Biochemist: The site on this helix-turn-helix type 11 domain-containing protein from Mesorhizobium mixes greasy helical side chains with charged residues and loops. How does a nanobody cover the nonpolar surface without stranding polar groups away from water?

The target sequence is MPGLREAKTFEVLTALGDHEVTTAQKLAARVKVSERTIYRYIRDLRSAGAPILSEAGLGYQLRKRGSSNG

The starting nanobody is QVQLQESGGGLVQAGGSLKLSCTASGLSIEYINIGWFRQIARKKREFVASIRASDGSTNYLDSVKGRFIISRDDAKNTLYLQMNSLKPEDTAVYYCAAALPYISLPYSEDNGYWGQGTQVTVSS

Folding the sequences together gives this model.
């Protein structure tokens, strides 16, 4: 079984899995953590290679791999 | 929620081959460390093979290296283990495991998601 922090971090990655732009506020509410915790989780995921884009004033988006033709 | 589902186990003669599959749902396997473990009854789970999310590099238990091949199909969200030259000592329940990309495999059972397992039995 994963630890609580790891389960919450997987929830963030899952929430971004529809590849839509999602705010830190919405992620925090969905995952039931603070926005500061969302920023930390996003930073950790990005540093490990997850292609999470930051959209100023809008939020975060997980890019589909292989979507360059669209 | 992340779920992992193994398939492809069965009974095979020594020297034979099997190919295991692990299909993930709720998360793309491109973004996670993913791998195979096995468990002989009443023993600790043993690392078998993994693929690192960051660079796609593979790692193998020494006793299976050259006989087992880990691979993945990102379009099908499925991890594979091709097992060749099977020996009776390969008999075990095989588990698929996933971890966040900054948590290395192999690891203990404390830090990831696990499938339900698929039985592989190698007869002499």
């Amino acid at each position: 079984m994963p630890g609580l922090r790891e389960a919450k971090t997987f929830e963030v990655l899952t929430a971004l899995g529809d590849h839509e732009v999602t705010t830190a506020q919405k992620l925090a509410a969905r995952v039931k953590v603070s926005e500061r915790t969302i920023y930390r989780y996003i930073r950790d995921l990005r540093s490990a290679g997850a292609p999470i884009l930051s959209e100023a004033g809008l939020g975060y988006q997980l890019r589909k791999r292989g979507s360059s033709n669209g | 929620q992340v779920q992992l589902q193994e398939s492809g186990g069965g009974l095979v003669q020594a020297g034979g081959s099997l190919k295991l599959s692990c299909t993930a749902s709720g998360l793309s396997i491109e973004y996670i460390n993913i791998g195979w473990f096995r468990q002989i009854a009443r023993k600790k789970r043993e690392f078998v093979a993994s693929i690192r999310a960051s660079d796609g590099s593979t790692n193998y238990l020494d006793s299976v290296k050259g006989r087992f091949i880990i691979s993945r199909d990102d379009a099908k969200n499925t991890l594979y283990l091709q097992m060749n030259s099977l020996k009776p000592e390969d008999t075990a329940v095989y588990y698929c495991a996933a971890a966040l990309p900054y948590i290395s495999l192999p690891y203990s059972e404390d830090n990831g998601y696990w499938g339900q397992g698929t039985q592989v039995t190698v007869s002499s």

Structural biologist: Every structure and binding outcome here is a computed prediction, with no measured affinity behind it. Numbering is sequential along each chain, not by an antibody scheme. The starting nanobody, our initial working design, has no reliable pose on the target.

Biochemist: Take Y113L, in the nanobody's CDR3. Is predicted binding tighter or looser?

Structural biologist: The tyrosine has no dependable contacts yet. Predicted binding is looser, so it stays. The leucine mutant cannot be placed reliably either, leaving no structural explanation.

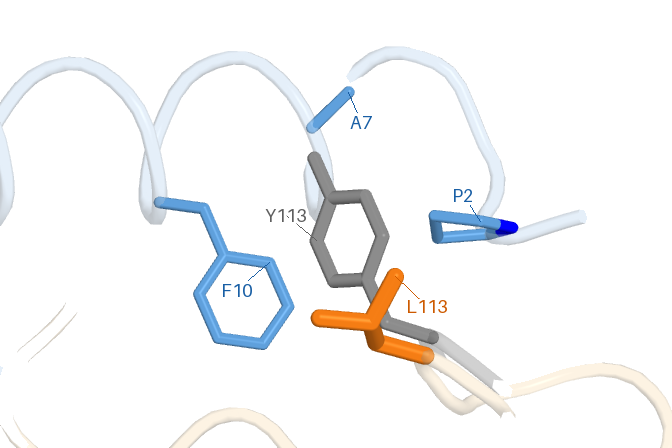
Y113L near target P2, A7 and F10, with the old side chain gray, the new one orange and target residues blue. In every panel, a dashed line is a polar contact in that particular model; a bond that most other predictions lack is treated as absent in the text.

Biochemist: Y102S, also in CDR3: keep or toss?

Structural biologist: This tyrosine's partners are unknown too. Toss; predicted binding worsens. Serine gives up a broad aromatic surface, but with the pose still uncertain I cannot say that is why.

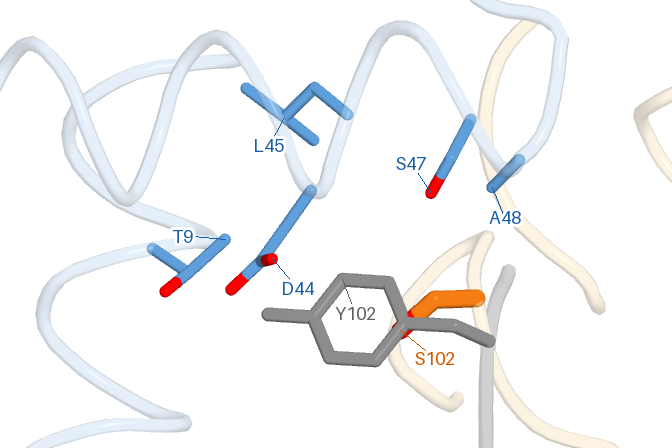
Y102S beside target T9, D44, L45, S47 and A48.

Biochemist: Suppose I claim that Y31W, in CDR1, makes a better binder. Do you agree?

Structural biologist: Y31 has no assignable contacts. I agree: the mutant is predicted to bind far better and becomes the working design. A credible pose emerges, with W31 against target L13, A50, P51, L62 and R65, and hydrogen-bonded to the backbone of R63. The large indole probably suits this mostly nonpolar patch while also offering a hydrogen-bond donor.

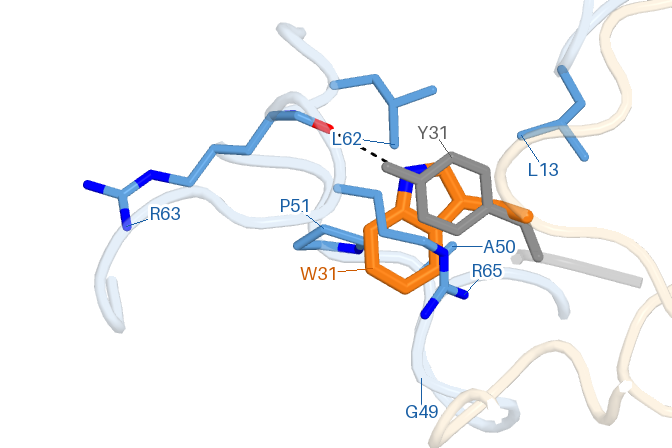
Y31W among target L13, A50, P51, L62, R63 and R65.

Biochemist: Does binding get worse or better with S28G?

Structural biologist: This CDR1 serine hydrogen-bonds through its backbone to target T14. Far worse, the prediction says, and the pose becomes uncertain. Glycine retains the backbone groups, so perhaps serine helps hold the loop in shape.

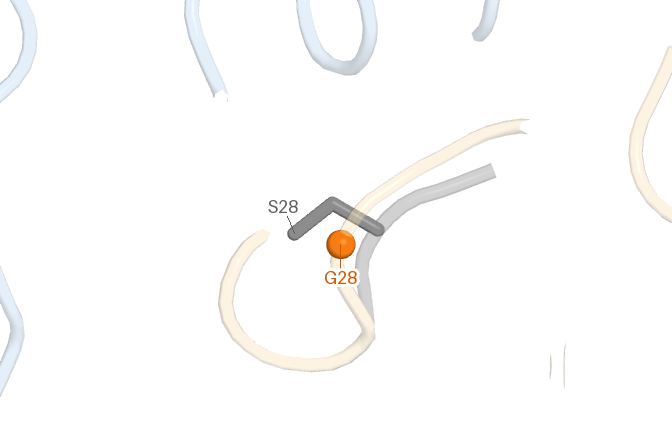
S28G overlaid on the earlier design's pose, with no target residue near enough to draw.

Biochemist: Is binding impaired by Y113F?

Structural biologist: In the working design, Y113 rests against target P2 and F10. Yes, predicted binding is severely impaired, and no trustworthy pose remains. Only the hydroxyl is removed, which suggests it matters, although the contacts show no hydrogen bond to the target that would explain it.

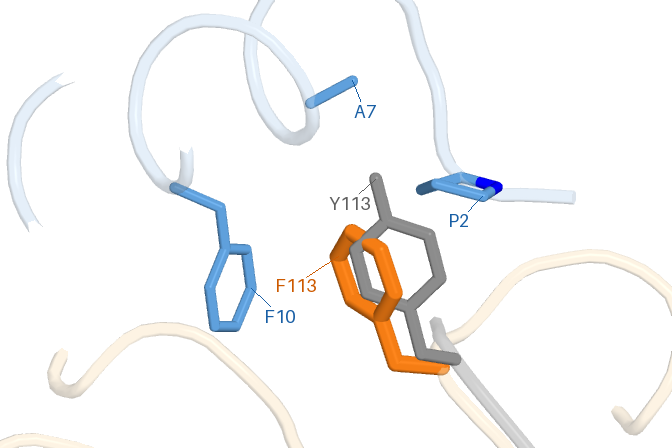
Y113F near target P2, A7 and F10.

Biochemist: What does W31E do to binding?

Structural biologist: W31 covers the patch around target L13, P51 and L62. Predicted binding becomes far weaker, with no settled pose. Glutamate presumably covers too little and puts a charge on nonpolar surface.

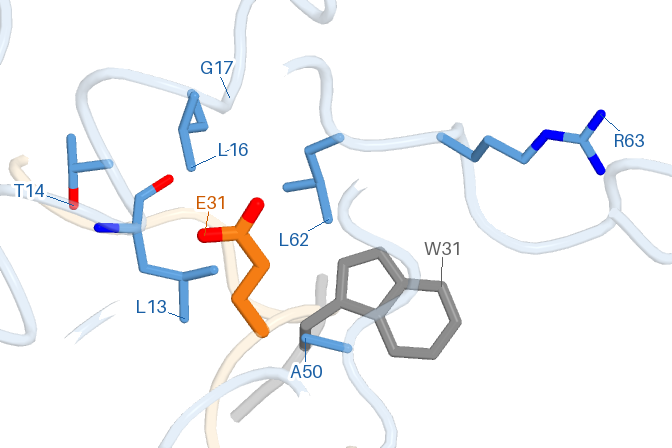
W31E overlaid on the earlier pose, near target L13, T14, L16, G17, A50, L62 and R63.

Biochemist: With P101F, is the grip tighter or looser?

Structural biologist: This CDR3 proline sits against target L45 and A48. The modelled grip is much looser, and the placement becomes unreliable. Phenylalanine is also nonpolar, but it may be too bulky, and it lacks proline's restraint on the backbone.

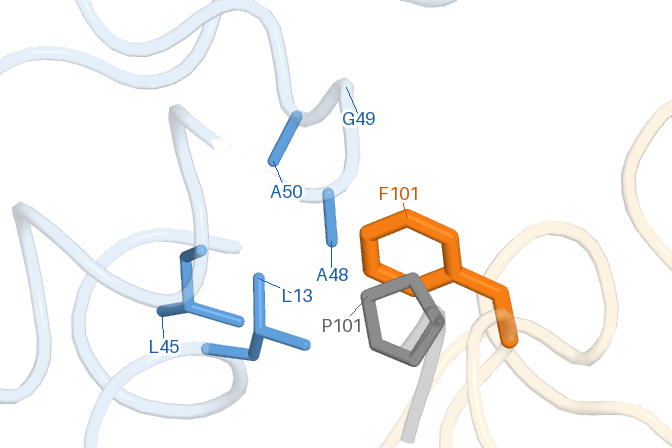
P101F beside target L13, L45, A48, G49 and A50.

Biochemist: Should we keep or toss N111W?

Structural biologist: N111, in CDR3, only grazes target M1. Toss it; computed binding falls sharply and the pose is no longer dependable. So faint a contact explains little, though an indole may not fit beside the target's N-terminus.

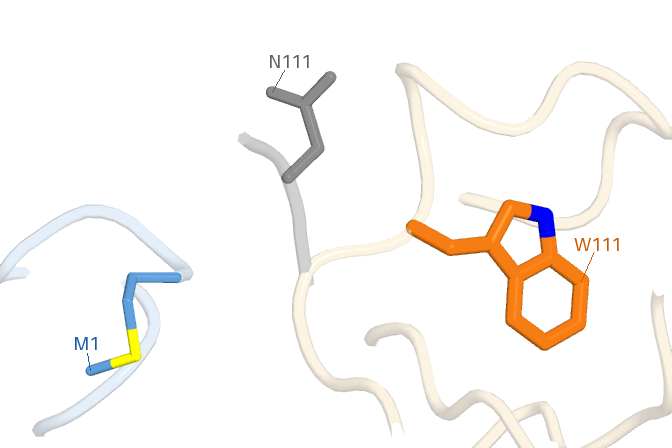
N111W overlaid on the earlier pose, beside target M1.

Biochemist: My claim is that G112I, next door, binds better. Agree or disagree?

Structural biologist: G112 shares a backbone-to-backbone hydrogen bond with target M1. Agree; predicted binding improves, and this becomes the working design. I112 preserves that bond, while the new contacts come from its neighbor: N111 now lies against target P2 and E6 and hydrogen-bonds to the backbone of G3. The branched side chain may steady CDR3 in a useful shape.

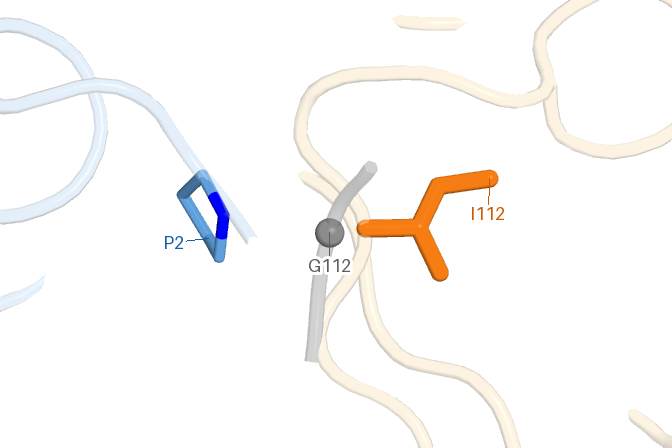
G112I beside target P2.

Biochemist: In that background, is the reversion W31Y worse or better?

Structural biologist: W31 still spans target L13, A50, P51, L62 and R65, and bonds to the R63 backbone. Much worse, by prediction. Tyrosine keeps P51 and L62 and hydrogen-bonds to the backbones of R63 and R65, but misses L13 and A50. Nanobody G26 gains a backbone bond to target T14, while nanobody E30 loses contacts with H19, K64 and R65. The smaller ring seems to seat CDR1 differently, at a net cost.

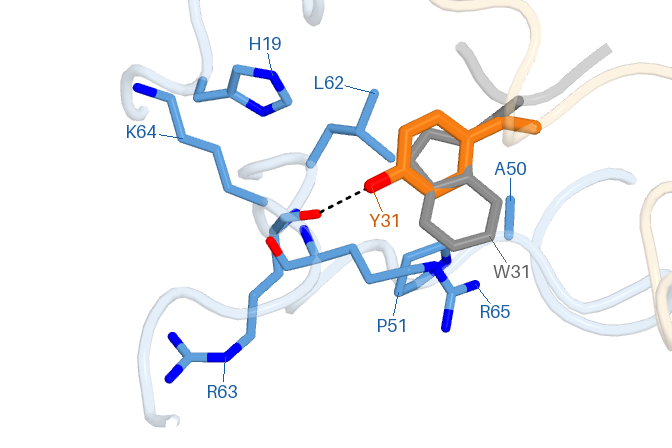
W31Y among target H19, A50, P51, L62, R63, K64 and R65.

Biochemist: Does E30G, in CDR1, impair binding?

Structural biologist: E30 hydrogen-bonds to target H19, lies along K64 and R65, and makes backbone-mediated bonds with R65. Yes, heavily, in the model. Glycine retains just a backbone bond to R65, and W31 slips off target L13, though G26 gains a backbone bond to T14. Glutamate probably both grips this basic loop and helps position the tryptophan.

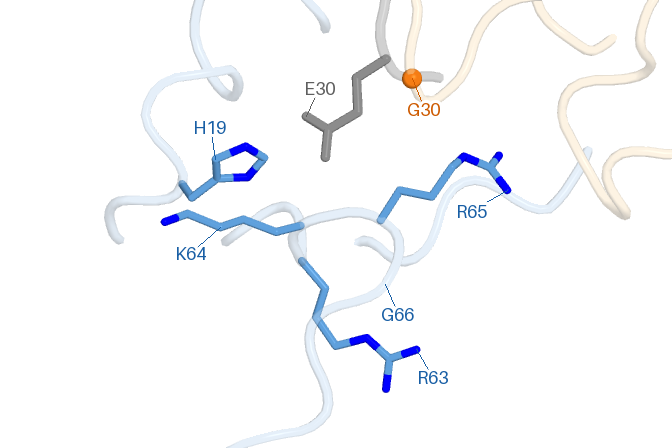
E30G near target H19, R63, K64, R65 and G66.

Biochemist: What follows from E30T?

Structural biologist: It replaces the same glutamate, which reaches target H19, K64 and R65. Binding is expected to be far weaker. Threonine touches R65 and keeps a backbone bond to it, but H19 and K64 are lost, and W31 again leaves L13. A short, neutral side chain apparently cannot do the job.

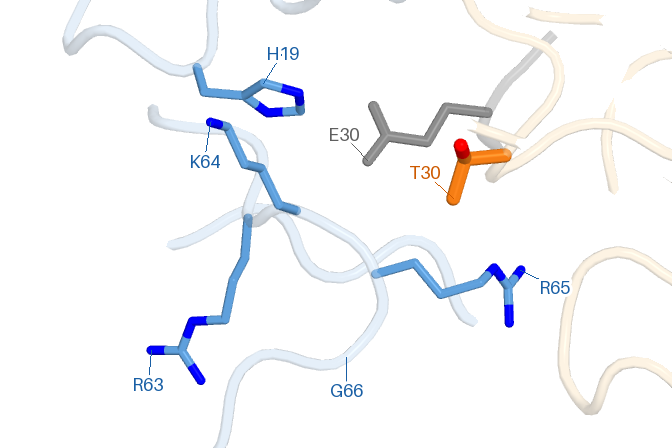
E30T near target H19, R63, K64, R65 and G66.

Biochemist: Does G26Y bind more tightly or more loosely?

Structural biologist: G26, in CDR1, just brushes target T14. More tightly, the model says, so this mutant is now the working design. Tyrosine also only brushes T14, so the contacts do not explain the gain. Replacing glycine might make the loop less floppy.

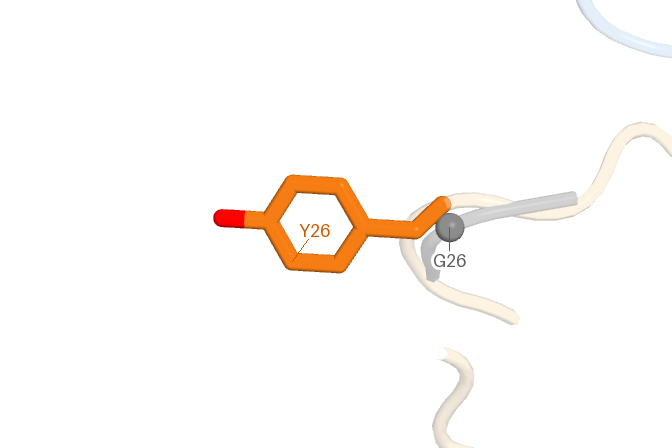
G26Y, with no target residue near enough to draw.

Biochemist: Y113E: keep or toss?

Structural biologist: Y113 still leans on target P2 and F10. Toss; predicted binding is far worse, with no credible pose. A carboxylate is probably a poor partner for those nonpolar rings, but since leucine and phenylalanine also lose, the preference appears to be for tyrosine itself.

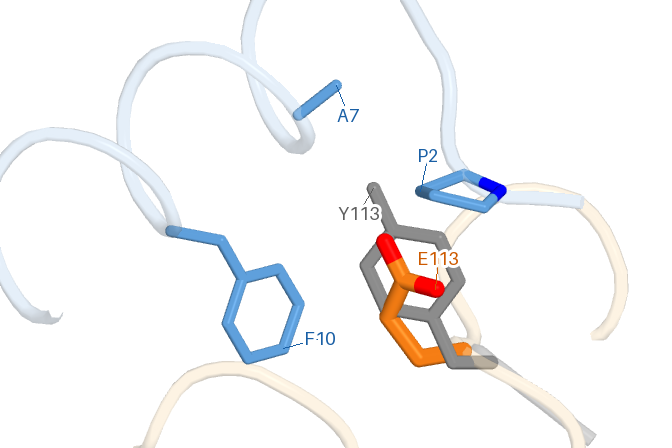
Y113E near target P2, A7 and F10.

Biochemist: I propose that S28D makes a better binder. Agreed?

Structural biologist: S28 now both touches target T14 and bonds to it through the backbone. I disagree; predicted binding is much worse. Aspartate loses T14 and merely skims target G17. The bonds from W31 to target R63 and from I112 to target M1 vanish, as does framework R72's contact with target R65. Together with the glycine result, this suggests that serine helps set the fit of CDR1, with effects across the interface.

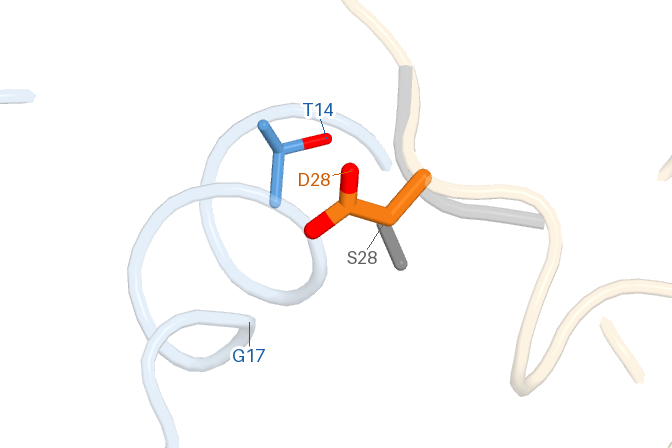
S28D beside target T14 and G17.

Biochemist: Is S54G, in CDR2, worse or better?

Structural biologist: S54 makes only glancing contact with target A48, G49 and R65. The prediction is far worse. Glycine still skims R65, and nanobody D74 gains a salt bridge to that arginine, but A53 and R72 lose their hold on it, and W31 loses its bond to target R63. A looser CDR2 may let R65 settle in a less useful position.

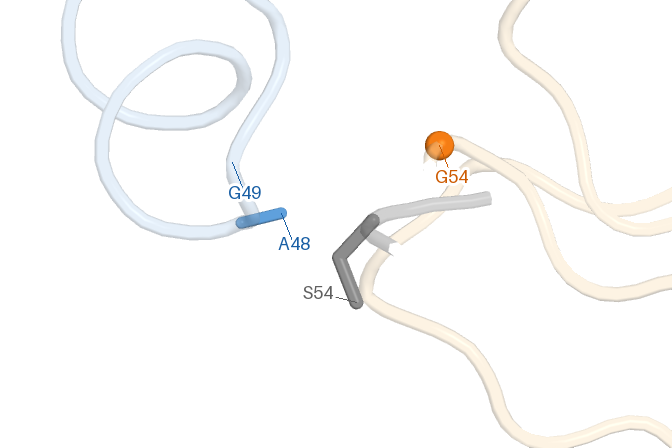
S54G beside target A48 and G49.

Biochemist: Does binding suffer with L27W?

Structural biologist: L27, in CDR1, nestles against target F10. Yes, predicted binding suffers greatly, and the nanobody can no longer be placed with confidence. Several nanobody side chains share F10, so there may be no room for an indole.

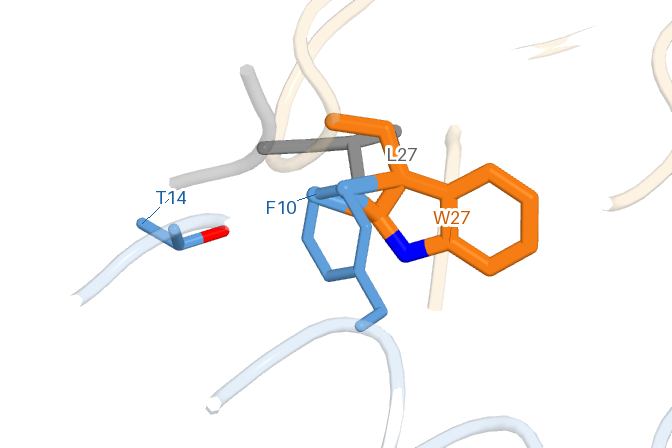
L27W beside target F10 and T14.

Biochemist: What is the consequence of L100Y?

Structural biologist: This CDR3 leucine lies across target E6, T9 and F10, on one helix. Computed binding becomes much weaker, without a reliable pose. Tyrosine's longer, rigid side chain probably fits that surface less well.

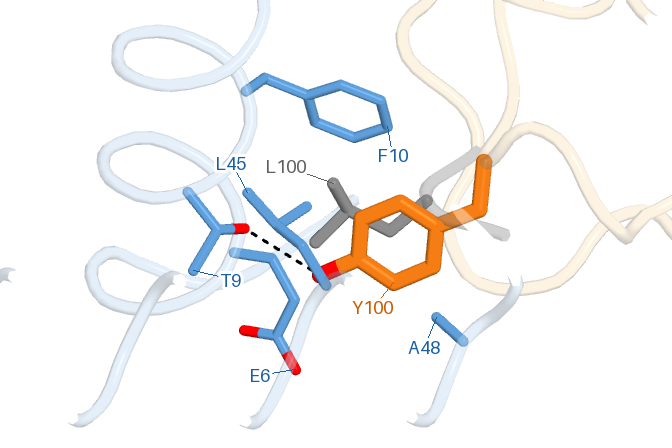
L100Y among target E6, T9, F10, L45 and A48.

Biochemist: And E30Y, tighter or looser?

Structural biologist: E30 still links target H19, K64 and R65. Far looser, as predicted for this mutant, and the pose is uncertain. Tyrosine has length but, like glycine and threonine, no negative charge, so glutamate's combination of flexible reach and carboxylate is probably what suits this loop.

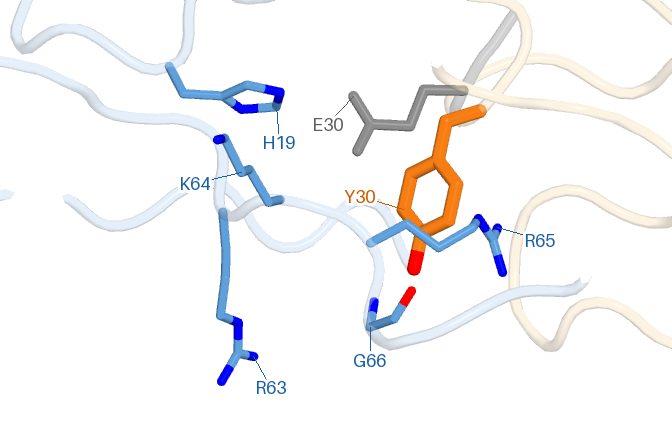
E30Y overlaid on the earlier pose, near target H19, R63, K64, R65 and G66.

Biochemist: Which design comes out best overall?

Structural biologist: The one carrying Y31W, G112I and G26Y. It has a confident modelled interface and is predicted to bind far better than the start.

Its sequence is QVQLQESGGGLVQAGGSLKLSCTASYLSIEWINIGWFRQIARKKREFVASIRASDGSTNYLDSVKGRFIISRDDAKNTLYLQMNSLKPEDTAVYYCAAALPYISLPYSEDNIYWGQGTQVTVSS

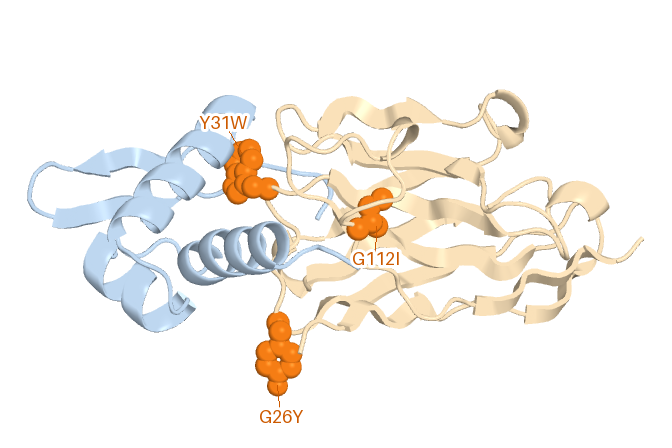
The final complex, with the target pale blue, the nanobody pale orange and the side chains that differ from the start as orange spheres.

Biochemist: So what does this target want from a binder?

Structural biologist: In CDR1, the predictions favor tryptophan at 31 for the target's L13, P51 and L62 patch, glutamate at 30 for H19, K64 and R65, and serine at 28 beside T14. Target F10 is surrounded by nanobody L27, I32, L100 and Y113, with leucine preferred to larger aromatics at 27 and 100, and tyrosine preferred at 113. Nanobody P101 and Y102 cover the helix around target A48, while N111 and I112 hold the target's N-terminus.

The predictions also favor isoleucine at 112 and tyrosine at 26 over glycine, perhaps for loop shape, and serine at 54 despite its light contact. They argue against glycine at 28, 30 or 54, acidic side chains at 28, 31 or 113, and bulky aromatic replacements at 27, 30, 100, 101 or 111.